An arginine on one of the target's helices offered a positive charge amid a largely hydrophobic patch. The target was a bacterial HTH gntR-type domain-containing protein, and the binder an antibody Fv. Computation was the sole source of every structure and binding effect described here; nothing was measured.

Target sequence: MSYPPLRQQRLADVITERLEAMMLEGSLKPGQRLPPERELAERFGVSRPSLREAIQKLAARGLLTSRQGAAPL

Starting design: VH: QVQLVQSGAEVKKPGASVKVSCRASGYIFLGYDISWVRQAPGQGLEWMGWIGPYRGRTDYSQKLQGRVTMTTDTSTNTVYMELRTLQSDDTAVYYCARDKPLLPLSPDGHGTMVWGQGTTVTVSS VL: DVVMTQSPLSLPVTLGQPASISCRSSQSPSPDFIEFSENWFQQGPGQSPRRLIYKSSNRDSGVPDRFSGSGSGTDFTLKISRVEAEDVGVYYCMQSNLLSATFGGGTKVEIK

Computed backbone of the complex, before any changes:
Amino acid sequence: MSYPPLRQQRLADVITERLEAMMLEGSLKPGQRLPPERELAERFGVSRPSLREAIQKLAARGLLTSRQGAAPL
Amino acid sequence: QVQLVQSGAEVKKPGASVKVSCRASGYIFLGYDISWVRQAPGQGLEWMGWIGPYRGRTDYSQKLQGRVTMTTDTSTNTVYMELRTLQSDDTAVYYCARDKPLLPLSPDGHGTMVWGQGTTVTVSS
Amino acid sequence: DVVMTQSPLSLPVTLGQPASISCRSSQSPSPDFIEFSENWFQQGPGQSPRRLIYKSSNRDSGVPDRFSGSGSGTDFTLKISRVEAEDVGVYYCMQSNLLSATFGGGTKVEIK
Repeated sequence: MSYPPLRQQRLADVITERLEAMMLEGSLKPGQRLPPERELAERFGVSRPSLREAIQKLAARGLLTSRQGAAPL
Repeated sequence: QVQLVQSGAEVKKPGASVKVSCRASGYIFLGYDISWVRQAPGQGLEWMGWIGPYRGRTDYSQKLQGRVTMTTDTSTNTVYMELRTLQSDDTAVYYCARDKPLLPLSPDGHGTMVWGQGTTVTVSS
Repeated sequence: DVVMTQSPLSLPVTLGQPASISCRSSQSPSPDFIEFSENWFQQGPGQSPRRLIYKSSNRDSGVPDRFSGSGSGTDFTLKISRVEAEDVGVYYCMQSNLLSATFGGGTKVEIK
């Protein structure tokens, strides 16, 4: 199996951490919807698939609702 | 006002370590990464790495990976950079800088980048 | 690894005249990133660096409007529309993404 899967994991983890940190500082309040996926990907400078992976990780952990991409209430 | 205040100059012998502190004030500490940049005498800027204070996540330059460690103390809003196994070519001014914000939720975008005053580290026998 | 090549290495200028500095990246962005974040920094003699431009064309807060950035892909330019005495110093481009950053080698701007 060729590498670069490690770099892909690292990027998704960085995006996930930044979104989580924003919830902690109050920049993204409970129930507040995330910006549209395209806009958010542009703001991070990443591909939409990379952003989706991070959003899915947050949703799987119960930190976002997967239906709307909103922060937990 | 946003400030980054660094610890004082250091003189070290080859093989030693140095730990430089960078104390932040005037903004929400968790809201921004801190980057470290060094500059050897008469030379250009060299990016060393970033640290995000939320979980202490770090990204280091490939050149320094394995020799550098960055940490935070959120109770004092302080970032530390430790460089181990010092050599003479590690002689430089070391800067911390407030780097990119988390997701920008205001029209200001990236905010203003702020630099510390620099810390001179001299490595000599 | 990304290499950032600046040109010229030294730029003597006449006060009040325009100046232009080029920066070229050795690589296009990987598929995981839609673009590099291209930045420009200024460092006066004995001073800490100061960011002038982020994301290719956006001026940082407090940066005079005589500074402008442009470019895309691998080629980027910083322009000073009218050089002033305080613009003396070394200018660096830097290309970054969420994982890493790389500075160019610098361009020394000095008054003729």

Numbering is sequential along each chain. Binder residues are marked HC (heavy chain) or LC (light chain), and unmarked residues, such as that arginine, Arg18, are the target's.

## Step 1: LC CDR1

With glutamate in place of LC Asp32, lysine in place of LC Glu35 and phenylalanine in place of LC Ser37, the modelled interface improved. The longer acid kept its backbone hydrogen bond with Ser47 and reached Arg7 for a salt bridge. The phenylalanine met Phe44 and Gly45, where serine had made no steady contact, while the lysine only grazed Gly45. All three swaps entered the running best, their individual shares unknown.

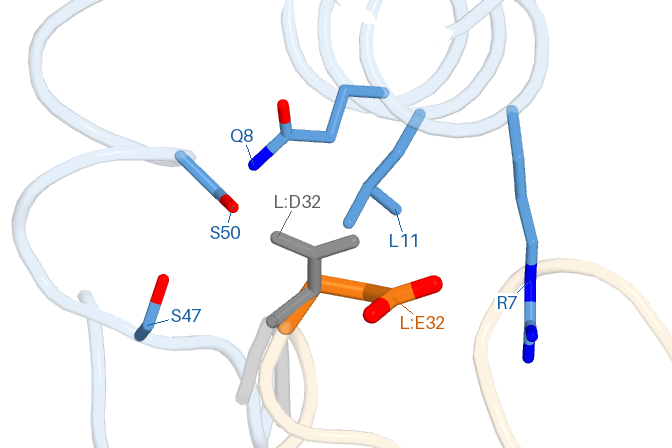
Glutamate in place of LC Asp32 near Arg7, Leu11 and Ser47, with the old side chain gray, the new one orange and target residues blue. In every panel, a dashed line is a polar contact in that particular model; a bond that most other predictions lack is treated as absent in the text.

## Step 2: HC position 33

Lysine in place of HC Asp33 was predicted to diminish binding sharply and was rejected. The aspartate had formed a salt bridge with Arg18, whereas the variant could not be placed reliably on the target. Setting one positive charge against another was the likely cause.

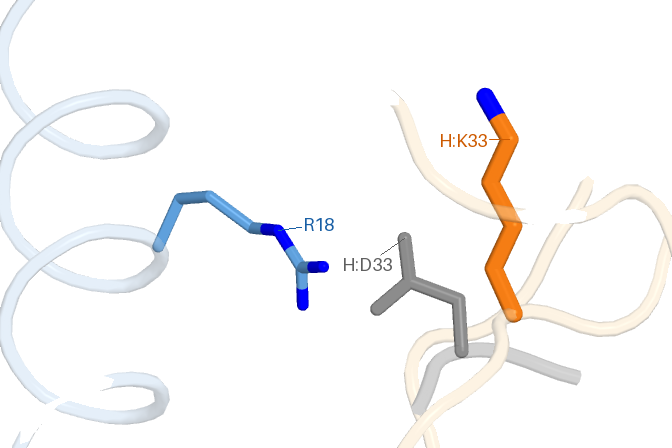
Lysine in place of HC Asp33, with Arg18.

## Step 3: HC position 32

Phenylalanine in place of HC Tyr32 was predicted to be harmless, but brought no gain and was not kept. Neither ring touched the target steadily, so the hydroxyl probably mattered little.

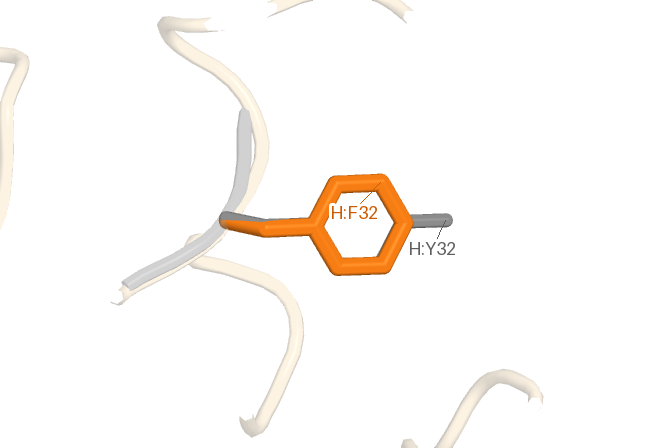
Phenylalanine in place of HC Tyr32, with the old binder overlaid on the new pose and no target residue near enough to draw.

## Step 4: HC position 52

A design with phenylalanine in place of HC Gly52 came out far ahead in the prediction and became the running best. Glycine had offered no steady contact, but the ring lay against Glu17, Arg18 and Ala21. It probably filled a vacant space over the helix, where even charged residues have hydrocarbon stems for a ring to cover.

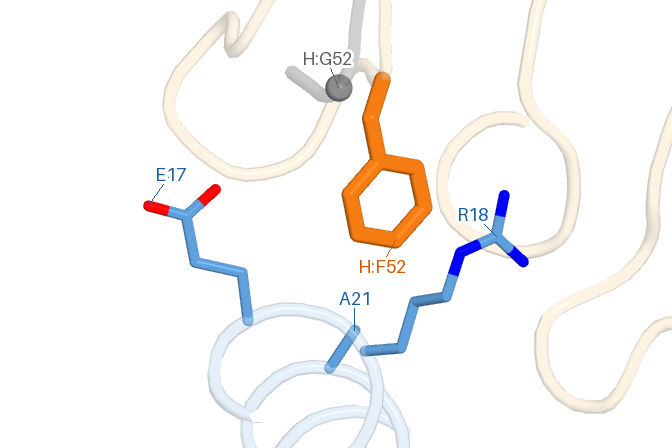
Phenylalanine in place of HC Gly52, beside Glu17, Arg18 and Ala21.

## Step 5: Both chains

Glutamate in place of HC Asp33, isoleucine in place of HC Leu105, lysine in place of LC Phe33 and glutamine in place of LC Leu99 made the modelled interface deteriorate badly. The Arg18 salt bridge survived, but the pose shifted. HC position 105 lost its backbone hydrogen bond with Arg43, LC position 33 left Val46, and LC position 99 left Arg7 and Leu11. Thinner hydrophobic cover may have contributed, and the set was discarded.

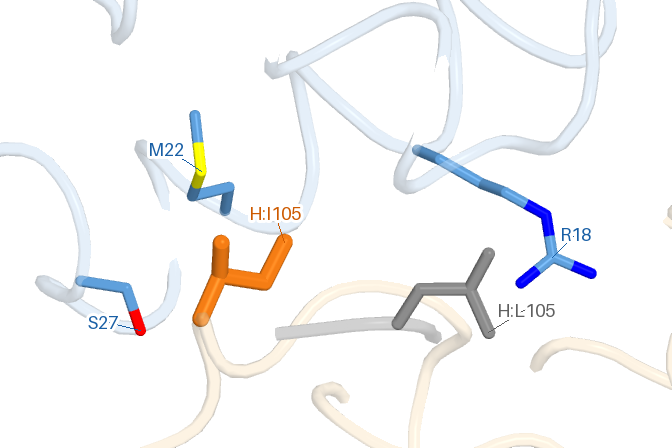
Isoleucine in place of HC Leu105 near Arg18, Met22 and Ser27, with the old binder overlaid on the new pose.

## Step 6: LC position 32

Restoring aspartate in place of LC Glu32 left predicted binding about level, and glutamate stayed. The shorter acid lost Arg7 and Leu11 but retained the Ser47 backbone bond, suggesting that this particular salt bridge was worth little.

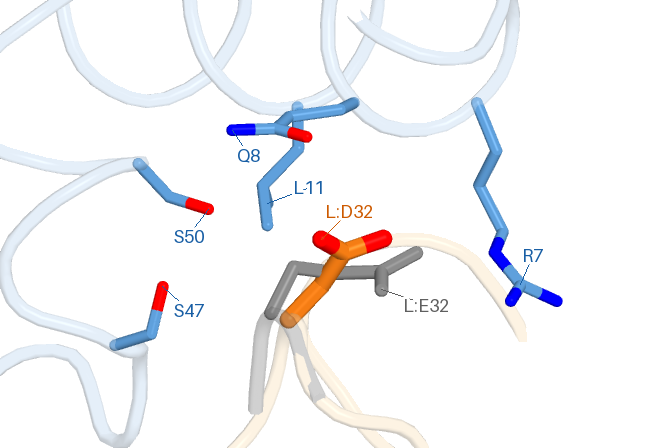
Aspartate in place of LC Glu32, near Arg7, Leu11 and Ser47.

## Step 7: Aliphatic side chains

Leucine in place of HC Ile28, HC Phe52 and LC Ile34, together with isoleucine in place of HC Thr58, was predicted to be very harmful. HC position 28 and LC position 34 kept their contacts. HC Leu52, however, only brushed Arg18, and HC position 58 lost a backbone hydrogen bond to Arg10. Given step 4, removing the ring was the leading suspect. None was retained.

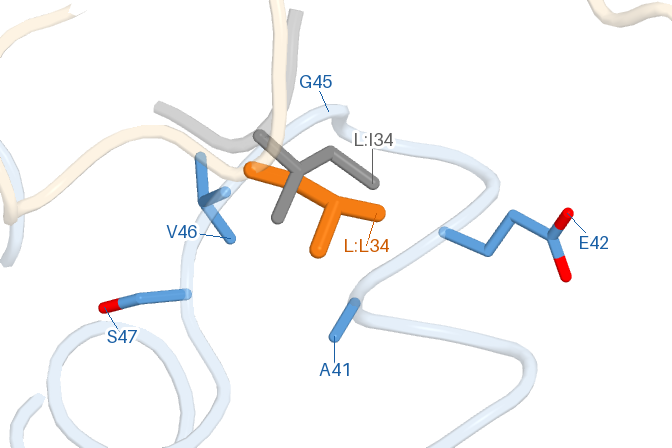
Leucine in place of LC Ile34, beside Glu42, Gly45 and Val46.

## Step 8: HC CDR2 and CDR3

The design with histidine in place of HC Tyr54, glutamine in place of HC Lys100 and tryptophan in place of HC Leu103 came out behind in the prediction and was dropped. Histidine gave up Glu17, Leu24 and the hydrogen bond to Glu20. Tryptophan reached Leu19, Pro35 and Leu40 but left Arg43 and Phe44. Glutamine removed a positive charge near Arg18, yet HC Pro101 lost its backbone bond to that arginine.

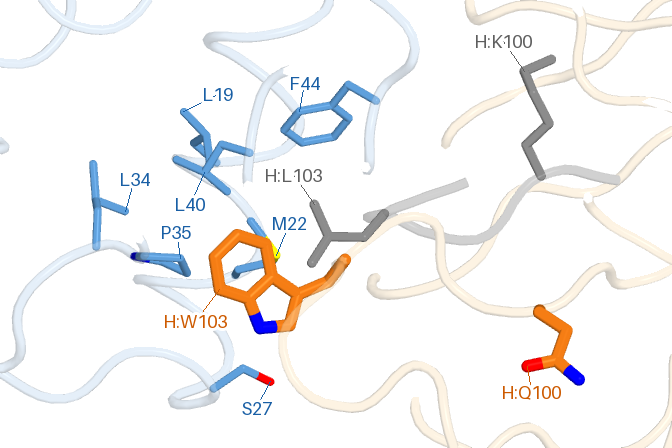
Tryptophan in place of HC Leu103 and glutamine in place of HC Lys100, with Leu19, Met22, Pro35, Leu40 and Phe44.

## Step 9: Both chains

Threonine in place of HC Ile28, alanine in place of HC Gly31, glycine in place of HC Ser106 and aspartate in place of LC Phe33 were together predicted to boost binding. The HC positions had little direct contact before or after. LC Asp33 traded the ring's contacts with Leu11 and Val46 for an Arg7 salt bridge and a Ser47 backbone bond, roles previously held by LC Glu32. LC Ile34 now lay against Arg7 and Leu11, so the loop may have found a better seat. All four passed into the running best, with no single swap isolated.

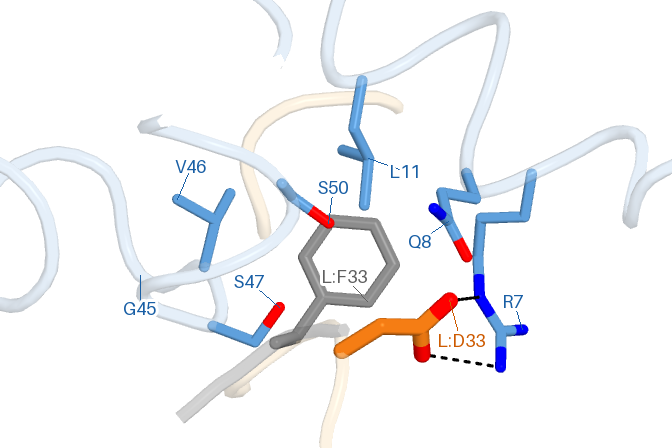
Aspartate in place of LC Phe33, near Arg7, Leu11, Val46 and Ser47.

## Step 10: HC positions 55, 100, 102 and 103

The modelled interface deteriorated with lysine in place of HC Arg55, asparagine in place of HC Lys100, glycine in place of HC Leu102 and methionine in place of HC Leu103. Lysine preserved the Glu20 salt bridge, and asparagine made no steady contact. Glycine surrendered Ala21, Met22, Glu25 and a backbone bond to Arg18, while methionine held only Met22. The loop seemingly lost its hydrophobic grip, and the running best stood.

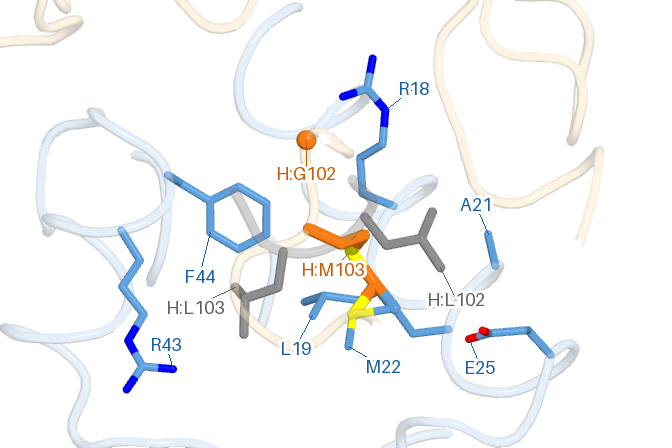
Methionine in place of HC Leu103 and glycine in place of HC Leu102, near Arg18, Ala21, Met22 and Phe44.

## Step 11: HC positions 55, 102 and 103

Lysine in place of HC Arg55, glycine in place of HC Leu102 and methionine in place of HC Leu103, now with HC Lys100 intact, were also predicted to diminish binding and were set aside. The Glu20 salt bridge persisted, but both former leucine positions merely skimmed the target. Step 10's decline therefore had not required the asparagine.

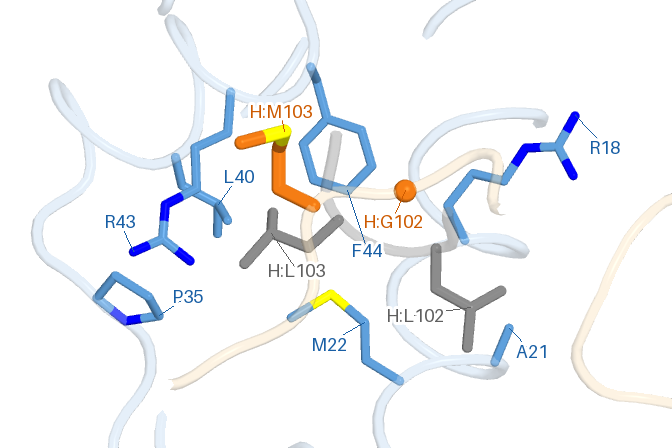
Methionine in place of HC Leu103 and glycine in place of HC Leu102, with Arg18, Met22, Leu40 and Phe44.

## Step 12: HC position 100

Tyrosine in place of HC Lys100 was predicted to be harmful, so lysine remained. Removing a like charge near Arg18 might seem attractive, but tyrosine found no steady contact, and HC Pro101 and HC Leu102 both lost their backbone bonds to Arg18. The HC Pro101 bond had also vanished in the glutamine and asparagine designs, hinting that lysine supported the loop's shape.

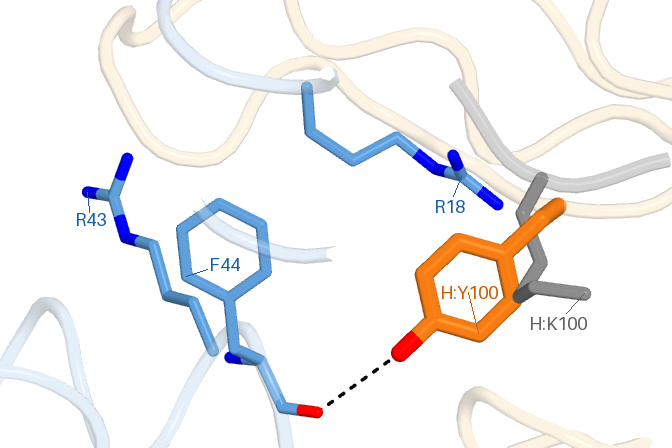
Tyrosine in place of HC Lys100, with Arg18, Arg43 and Phe44.

## Step 13: HC CDR2 and the LC loops

Tryptophan in place of HC Tyr54, isoleucine in place of LC Glu32, proline in place of LC Asp33 and methionine in place of LC Leu98 put the design far behind in the prediction. Tryptophan lost Glu17 and the Glu20 hydrogen bond, and isoleucine made no steady contact. Proline kept the Ser47 backbone bond but could not pair with Arg7, while methionine exchanged Leu11 and Val14 for Arg18. These losses probably added up, and nothing was carried forward.

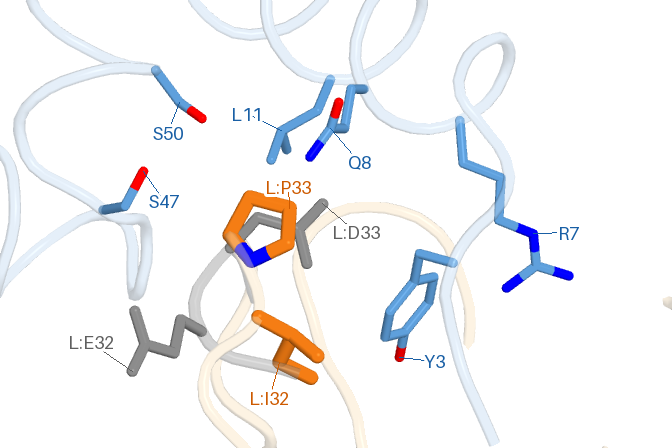
Proline in place of LC Asp33 and isoleucine in place of LC Glu32, near Arg7, Leu11 and Ser47.

## Step 14: HC CDR1, HC CDR2 and LC CDR1

Serine in place of HC Thr28, glutamine in place of HC Arg57, leucine in place of LC Ile34 and histidine in place of LC Phe37 were predicted to be neutral overall and were not adopted. Glutamine lost a Glu17 salt bridge but still touched Val14 and Glu17 and bonded to the Asp13 backbone, perhaps in compensation. Serine and leucine matched their predecessors' contacts, while histidine loosened from Gly45.

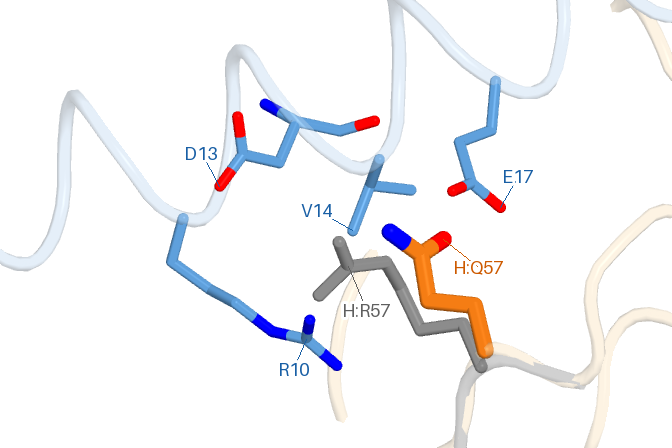
Glutamine in place of HC Arg57, beside Asp13, Val14 and Glu17.

## Step 15: Around the helix

With methionine in place of HC Phe52, tyrosine in place of HC Asp59, isoleucine in place of HC Pro101 and phenylalanine in place of LC Leu98, the modelled interface deteriorated. LC Phe98 added contacts with Ile15, Arg18 and Val46. However, methionine lost Ala21, tyrosine traded the Arg10 salt bridge for a hydrogen bond to Arg7, and isoleucine lost the Arg18 backbone bond. The losses apparently outweighed the wider hydrophobic contact, and the set was rejected.

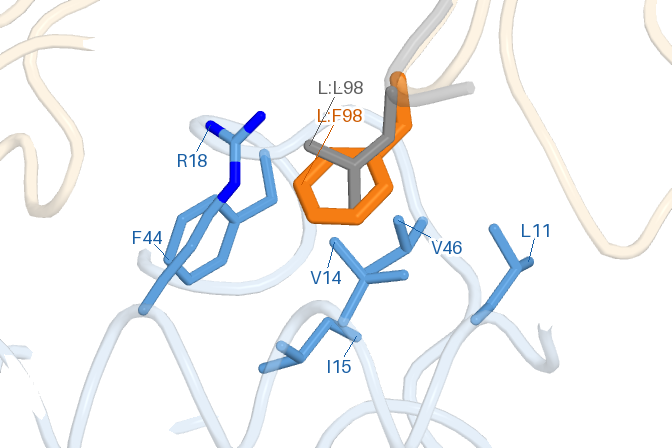
Phenylalanine in place of LC Leu98, among Leu11, Val14, Ile15, Arg18, Phe44 and Val46.

## What the target wants

The overall best combined the swaps of steps 1, 4 and 9. Its interface was modelled confidently, and it came out far ahead of the start in the prediction.

Final design: VH: QVQLVQSGAEVKKPGASVKVSCRASGYTFLAYDISWVRQAPGQGLEWMGWIFPYRGRTDYSQKLQGRVTMTTDTSTNTVYMELRTLQSDDTAVYYCARDKPLLPLGPDGHGTMVWGQGTTVTVSS VL: DVVMTQSPLSLPVTLGQPASISCRSSQSPSPEDIKFFENWFQQGPGQSPRRLIYKSSNRDSGVPDRFSGSGSGTDFTLKISRVEAEDVGVYYCMQSNLLSATFGGGTKVEIK

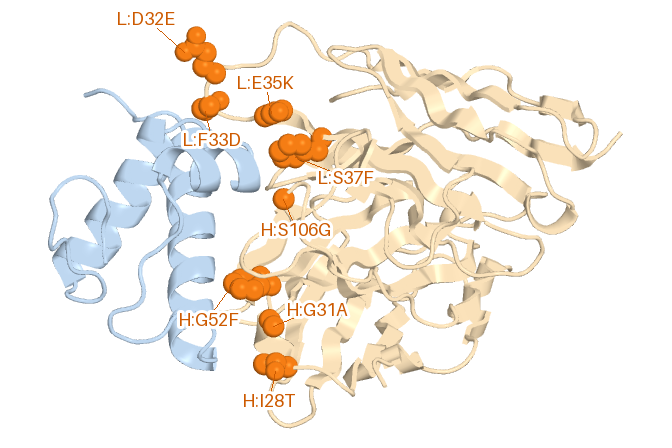
The final complex, with the target pale blue, the binder pale orange and side chains that differ from the start as orange spheres.

The predictions most clearly favored an arrangement around Arg18: aspartate at HC position 33 for a salt bridge, phenylalanine at HC position 52 over the helix, and lysine at HC position 100 beside the backbone bonds of HC Pro101 and HC Leu102.

On the weaker evidence of grouped swaps, they favored leucines at HC positions 102 and 103 around Met22, and at LC positions 98 and 99 around Leu11. They also favored tyrosine at HC position 54 for Glu20, and acids at HC position 59 and LC position 33 for Arg10 and Arg7.

The predictions argued against a positive charge at HC position 33, replacing the ring at HC position 52, stripping the HC CDR3 leucines, or removing HC Lys100 merely because it sat near a like charge.